# Side-chain preferences of a nanobody against a DUF892 family protein

The target was a DUF892 family protein from Chloroflexota. The site was a largely helical surface bearing aliphatic, aromatic and polar side chains, with a few loop residues.

Target sequence: MTHENSVALLTQFVKAHLERLVLLREFRKTVDDPYFKSALSFTIEDTQEAIARASSRLRQLGEIATSKISDETSEKLLRQGSTRRTPADKIRFVHKGLVMQMAWYDTYVKALRDDPDTQATLVALAEQARLRLERWENMMDELKVSPDKSV

Starting nanobody (VHH) sequence: QVQLQESGGGLVQAGSSLRLACAATGSISGIQQVGWYRQAPGKQRGMVAIILQNGATLYADSVKGRFTISRDNAKNTVYLQMNSLKPEDTATYYCHAADFFGLGSDPDDFEYWGQGTQVTVSS

Backbone model:
Amino acid sequence: MTHENSVALLTQFVKAHLERLVLLREFRKTVDDPYFKSALSFTIEDTQEAIARASSRLRQLGEIATSKISDETSEKLLRQGSTRRTPADKIRFVHKGLVMQMAWYDTYVKALRDDPDTQATLVALAEQARLRLERWENMMDELKVSPDKSV
Amino acid sequence: QVQLQESGGGLVQAGSSLRLACAATGSISGIQQVGWYRQAPGKQRGMVAIILQNGATLYADSVKGRFTISRDNAKNTVYLQMNSLKPEDTATYYCHAADFFGLGSDPDDFEYWGQGTQVTVSS
Repeated sequence: MTHENSVALLTQFVKAHLERLVLLREFRKTVDDPYFKSALSFTIEDTQEAIARASSRLRQLGEIATSKISDETSEKLLRQGSTRRTPADKIRFVHKGLVMQMAWYDTYVKALRDDPDTQATLVALAEQARLRLERWENMMDELKVSPDKSV
Repeated sequence: QVQLQESGGGLVQAGSSLRLACAATGSISGIQQVGWYRQAPGKQRGMVAIILQNGATLYADSVKGRFTISRDNAKNTVYLQMNSLKPEDTATYYCHAADFFGLGSDPDDFEYWGQGTQVTVSS
């Protein structure tokens, strides 16, 4: 059984979602539109739930999930996020991350067939991610923001 | 913007070794995965070996014990050491890198493929 792969993937997942929270919270602070602000609040809560579920499975595997991002990493992420100046740019940035998260699940669910409990955890997380993406895209349609202004 | 360049392919006899290299230009900050995929004529592209940002590795069953993926962060390069090559390893080998979580500096592209390098293993 390859529990090492389960631990590696869940650890990557938790760290990446903690990093996403840094950006989402910063965007929520600076956005004025109530619909966009509400969508960010829901996405932050969904992301926290995903972290909690992945962290719970890590603990079941005998591991401790990280709960903190270094100050250096946070500053780097905030600099990258600041290049998304308009509300539409921020919406597109979050959207691209949500789309790519689906590809992560497509890549790795099958890699865990030797750990069916972790595989089931990823399947459940994938369904929540799909719904999160759908909600974000519904907001984009309502606010008339296309997925990529330069393509 | 990340660009990937493969090298090290060639024609070799069965039982030989080859070392593929995938050199990345541009920032790979936020890239969670770099790996090798291969495609033989008439088949779909399939995963060969993947190295995660934290150093964990995954391999296709057909190459376990024969192939080793490794990374040199100073050179921005990922290697695939291929030992005990078999005719069925004949394929075009592609380097792949992915930012699955949108954490990289590239605002437009989250997934990158090289142009491919040919490996041909004769009996």

All structures and outcomes described here were computed, and none was measured. Numbering is sequential along each chain and follows no antibody scheme, and residues belong to the binder unless marked as the target's. A script chose the edits, and each variant was built on and compared with the baseline, the best design up to that point.

## Variant 1

With Gln33→Glu/Leu52→Phe/Leu58→Val, the modelled interface improved greatly. In CDR2, Leu52 had touched target Ala8 and Tyr108, whereas the broader Phe52 covered target Ala8, Leu9 and Gln12. Val58 added target Leu9 to its predecessor's contacts, and Glu33 in CDR1 lay against target Tyr108 while keeping the hydrogen bond to it. A closer hydrophobic fit probably outweighed the bonds lost by Ser29 and Gln32. All three edits entered the baseline.

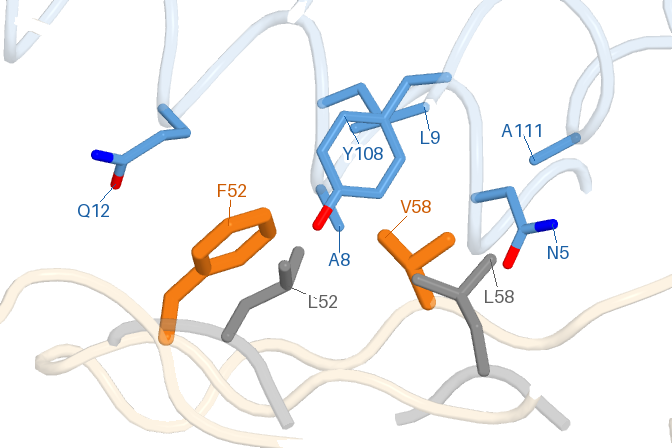
Leu52→Phe/Leu58→Val near target Ala8, Leu9 and Tyr108, with old side chains gray, new ones orange and target residues blue. Only one of the repeated predictions is pictured each time, with dashes for its possible hydrogen bonds; the discussion ignores those that don't recur across predictions.

## Variant 2

Gly30→Asn/Gln53→Asp/Phe101→Leu left predicted affinity about the same, and the baseline stood. Asp53 turned a marginal contact with target Lys15 into a salt bridge, while Asn30 only grazed the target. In CDR3, Leu101 gave up the ring's packing against target Ala16, His17, Gln101 and Trp104. Gain and loss may have cancelled, or both may have been small.

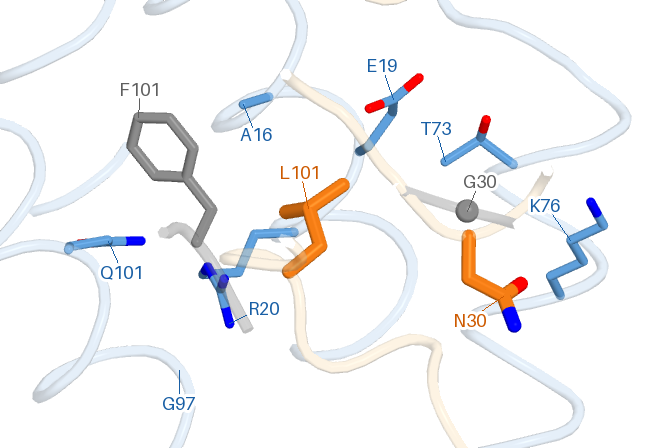
Phe101→Leu/Gly30→Asn with target Ala16, Glu19, Arg20 and Lys76.

## Variant 3

The Ile50→Tyr/Phe52→Trp/Val58→Ile variant was predicted to bind far more weakly. All three CDR2 positions kept their partners, including target Leu9 and Tyr108, although Ala56 left target Ala8. The contacts explained little, but every replacement was larger, so crowding was plausible.

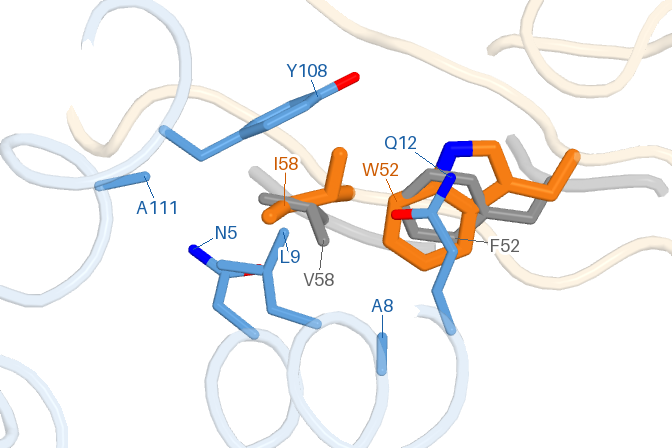
Val58→Ile/Phe52→Trp beside target Asn5, Leu9, Gln12 and Tyr108.

## Variant 4

For Val34→Met/Gln53→Asp/Ala56→Gly, predicted affinity was higher, and the edits were carried into the baseline. Asp53 again paired its carboxylate with target Lys15, which neutral glutamine had scarcely reached. Gly56 eased away from target Ala8, and position 34 made no lasting target contact before or after. The salt bridge was the most visible gain, but it had also formed in variant 2, so indirect help from Met34 or Gly56 remained possible.

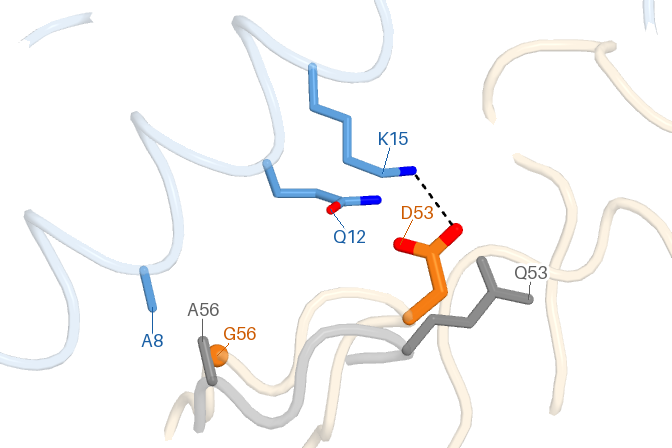
Gln53→Asp/Ala56→Gly with target Ala8, Gln12 and Lys15.

## Variant 5

After Phe52→Arg/Gly56→Trp/Tyr59→Arg, the modelled interface deteriorated sharply. Arg52 hydrogen-bonded to target Gln12 and Tyr108 but abandoned target Ala8 and Leu9, a nonpolar patch ill suited to a charge. Arg59 lost the backbone bond to target Asn5. Trp56 reached much more surface than glycine had, yet the binder shifted, perhaps to accommodate it.

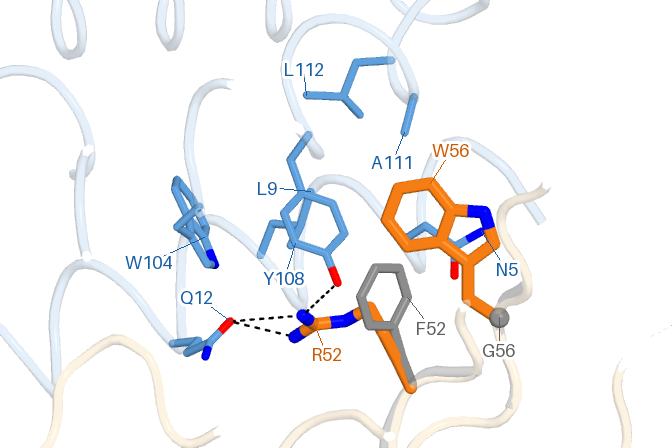
Phe52→Arg/Gly56→Trp near target Leu9, Gln12 and Tyr108, with the old binder superposed on the new pose.

## Variant 6

Asp53→Glu/Val58→Met/Phe100→Ile lowered predicted affinity. Glu53 kept the bridge to target Lys15, but the longer side chain brought its charge near target Glu19, a possible repulsion. Met58 retained valine's partners. In CDR3, Ile100 still met target Met100 and Trp104 but lost target Ala103 and the backbone bond to target Gln101. No single edit could be held responsible.

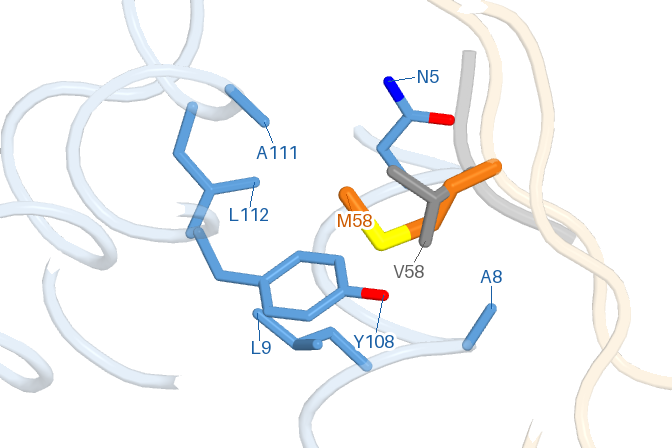
Val58→Met among target Asn5, Leu9 and Tyr108.

## Variant 7

Carrying Glu33→Tyr/Gly56→Val/Tyr59→Lys, the nanobody was predicted to bind much more weakly. Glu33 had accepted hydrogen bonds from target Trp104 and Tyr108, whereas Tyr33 merely brushed the latter. Val56 settled on target Ala8 as Phe52 lost it, suggesting competition for space. Lys59 preserved the backbone bond to target Asn5.

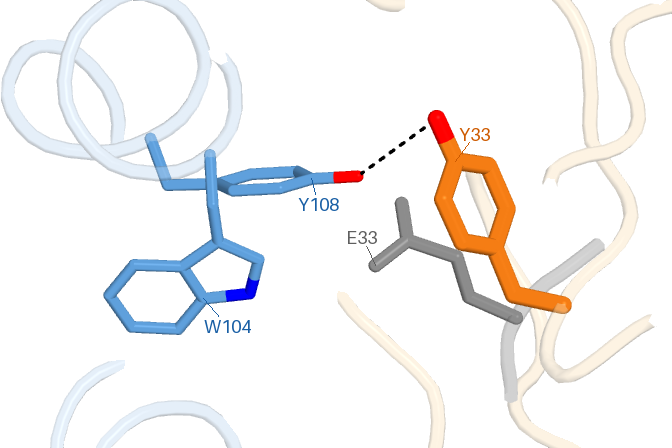
Glu33→Tyr beside target Trp104 and Tyr108.

## Variant 8

Asn54→Thr/Phe101→Asn/Asp109→Gln made little difference to predicted affinity and was not retained. Asn101 traded aromatic packing for hydrogen bonds to target Glu19 and the backbone of target Ala16, so polar contacts may have compensated for the ring. Thr54 added target Thr11, and Gln109 lost only a faint contact with target Lys96.

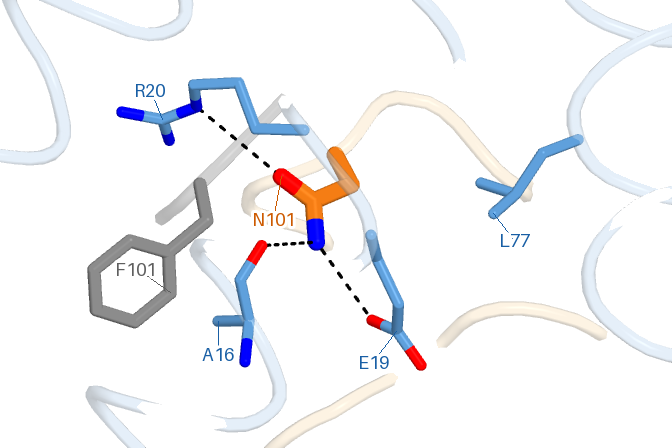
Phe101→Asn near target Ala16, Glu19 and Arg20, with the old binder overlaid on the new pose.

## Variant 9

With Gly102→Asp/Gly104→Arg/Asp108→Tyr, all in CDR3, the modelled interface deteriorated. Tyr108 rested against target Ser150 without the backbone hydrogen bonds that had linked Asp108 to target Lys96 and Ser150. Arg104 engaged target Gln80 and Arg84 more fully than glycine had, while Asp102 made little contact. Replacing two flexible glycines may also have strained the loop.

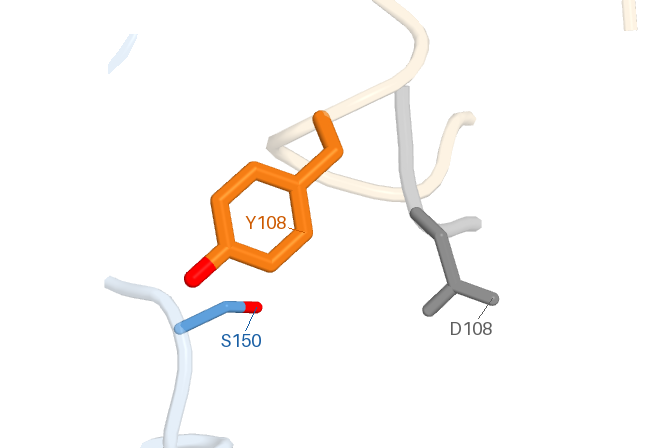
Asp108→Tyr beside target Ser150, with the old binder superposed on the new pose.

## Variant 10

Asn54→Pro/Tyr59→Phe/Phe101→Lys gave a much lower predicted affinity. Lys101 lost most of the ring's packing and bridged to target Glu19, but it also approached target Lys15, whose salt bridge with Asp53 disappeared. Since leucine and asparagine had been tolerated at 101, added charge was a likelier problem than the missing ring. Pro54 and Phe59 kept the earlier contacts but could have disturbed CDR2.

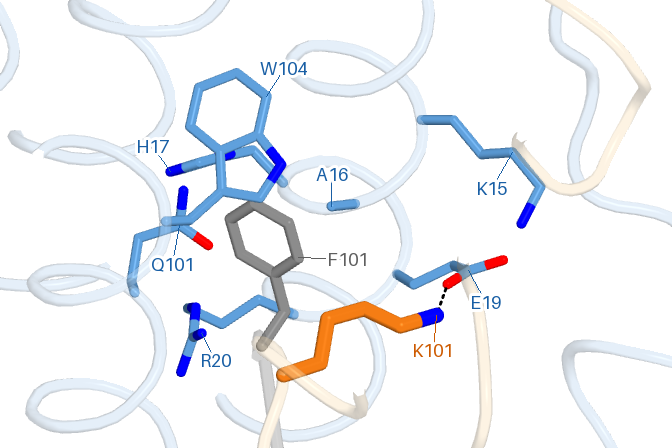
Phe101→Lys among target Lys15, Ala16, Glu19 and Trp104.

## Variant 11

Following Asn54→Thr/Phe100→Pro/Gly104→Ser, predicted affinity was essentially unchanged, and the baseline was kept. Pro100 lost packing with target Met100 and Ala103 but held target Trp104 and, unlike Ile100, the backbone bond to target Gln101. Thr54 extended to target Thr11 and Gln12, possibly offsetting the loss, while Ser104 remained as peripheral as glycine.

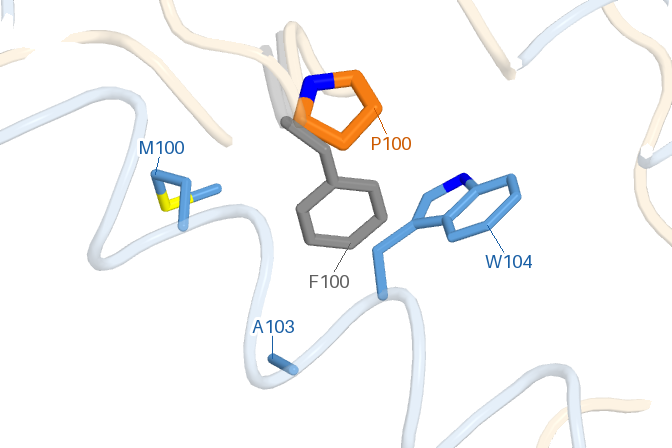
Phe100→Pro with target Met100, Ala103 and Trp104.

## Variant 12

The nanobody with Ile50→Lys/Phe52→Leu/Asp109→Ser was predicted to bind far more weakly. Lys50 still lay against target Tyr108, probably burying a charge where isoleucine had been. Leu52 no longer reached that ring, and the hydrogen bonds from Glu33 to target Trp104 and from Tyr59 to target Asn5 vanished. Ser109 shed only a marginal contact, which made the CDR2 edits the likelier cause.

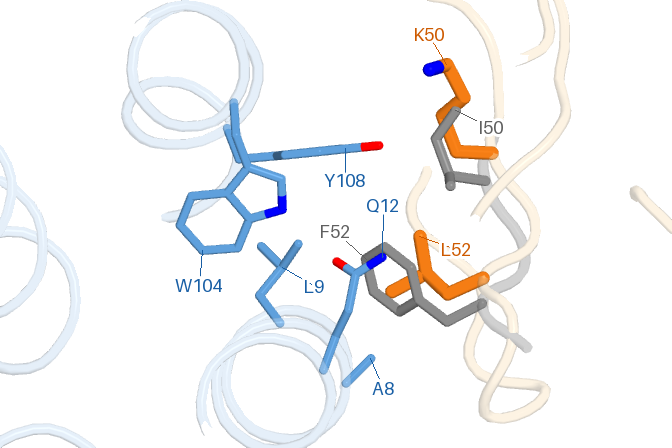
Phe52→Leu/Ile50→Lys near target Leu9, Trp104 and Tyr108.

## Variant 13

With Ile50→Glu/Thr57→Ile/Ser105→Asn, the modelled interface deteriorated severely. The binder adopted a different pose: position 50 moved from target Tyr108 to a salt bridge with target Arg79, position 105 left target Gln80, and Ile57 only skimmed target Thr83. A carboxylate in the hydrophobic CDR2 patch may have disfavored the original arrangement.

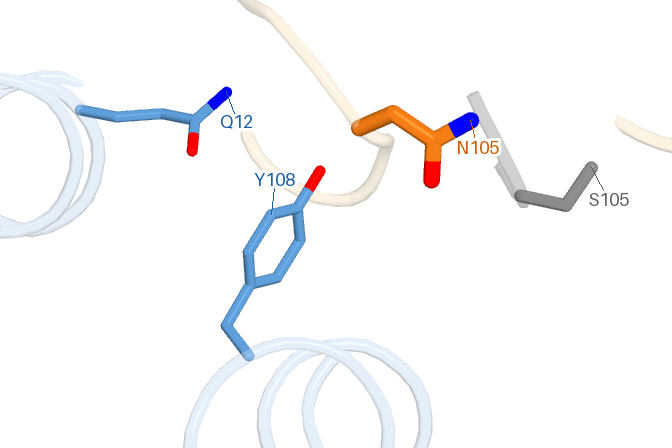
Ser105→Asn near target Gln12 and Tyr108, with the old binder overlaid on the new pose.

## Variant 14

Gly102→Gln/Pro107→Gln/Phe110→Thr was predicted to bind about as tightly as the baseline and was set aside. Gln102 packed against target Phe93, Lys96 and Gly97, where glycine had made scant contact. Conversely, Gln107 lost the backbone bond to target Lys96, and Thr110 left that residue while keeping target Met100. These CDR3 changes appeared to balance.

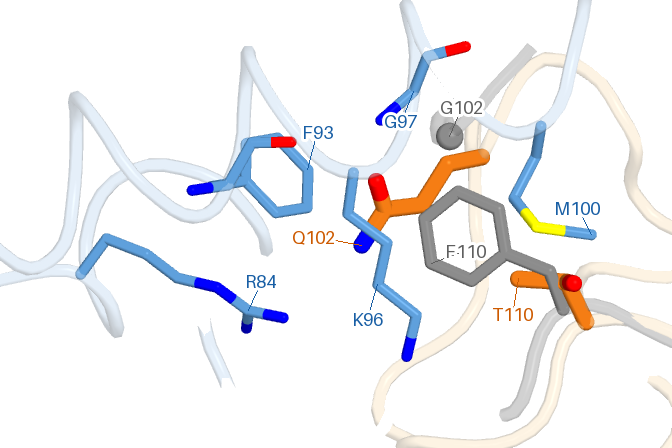
Gly102→Gln/Phe110→Thr with target Phe93, Lys96, Gly97 and Met100.

## Variant 15

For Asn54→Asp/Ser105→Val/Phe110→Tyr, predicted affinity stayed level, so the baseline remained. Asp54 stopped packing against target Lys15, Val105 met target Gln80 as serine had, and Tyr110 kept target Met100 but not target Lys96. The lost contacts seemed to matter little.

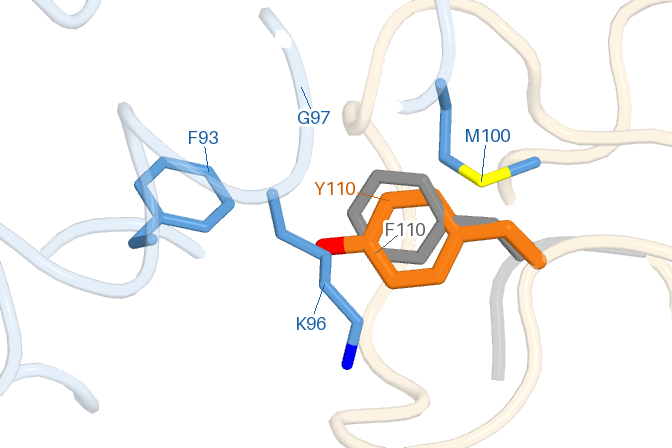
Phe110→Tyr near target Phe93, Lys96 and Met100.

## Variant 16

Ile50→Trp/Tyr59→Ser/Phe110→Tyr led to a far lower predicted affinity. Trp50 kept target Tyr108 and reached target Thr107, which framework Met47 lost, suggesting crowding. Ser59 maintained the backbone bond to target Asn5. Tyr110 behaved as in variant 15, which pointed to the edits at 50 and 59 without separating them.

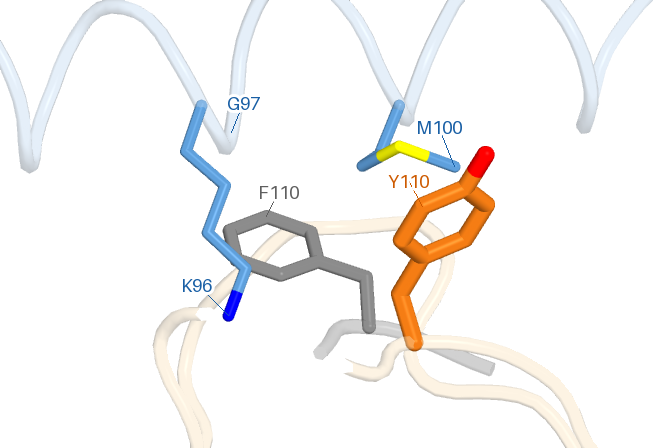
Phe110→Tyr beside target Lys96, Gly97 and Met100.

## What the predictions favor

The best design was variant 4, which carried Gln33→Glu/Val34→Met/Leu52→Phe/Gln53→Asp/Ala56→Gly/Leu58→Val and was predicted to bind far more tightly than the starting nanobody.

Final sequence: QVQLQESGGGLVQAGSSLRLACAATGSISGIQEMGWYRQAPGKQRGMVAIIFDNGGTVYADSVKGRFTISRDNAKNTVYLQMNSLKPEDTATYYCHAADFFGLGSDPDDFEYWGQGTQVTVSS

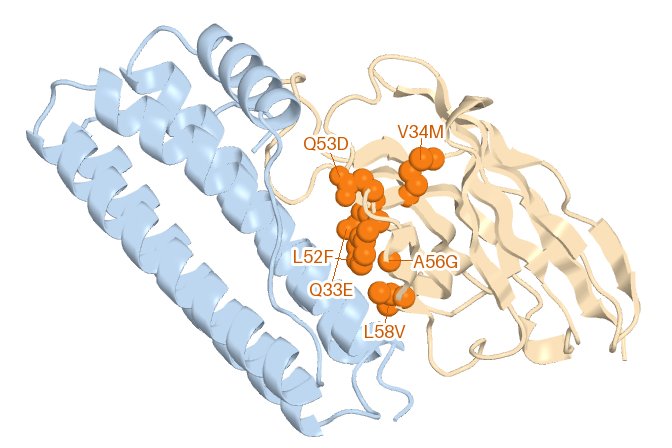
The final complex, with the target pale blue, the binder pale orange and side chains that differ from the start as orange spheres.

The predictions favored a closely fitted hydrophobic cluster of Ile50, Phe52 and Val58 over target Ala8, Leu9 and Tyr108, with a small residue at 56. Beside it they favored two carboxylates: Glu33, hydrogen-bonded to target Trp104 and Tyr108, and the short Asp53, paired with target Lys15. Every variant that put a ring or a charge at 50, replaced Phe52, enlarged 56 or replaced Tyr59 fared much worse, so these are changes to avoid. Each came with other edits, however, and the backbone contact of Tyr59 did not explain its apparent sensitivity.

CDR3 was more permissive. Phe100 and Phe101 packed against target Trp104 and Phe110 against target Met100, yet each gave way to certain uncharged residues without a net predicted cost. Lysine at 101 appeared only in a poorer variant, as did charges at 102 and 104 combined with tyrosine at 108. Overall, the models favored side chains that fitted the available space and local charge over larger ones that simply touched more of the target.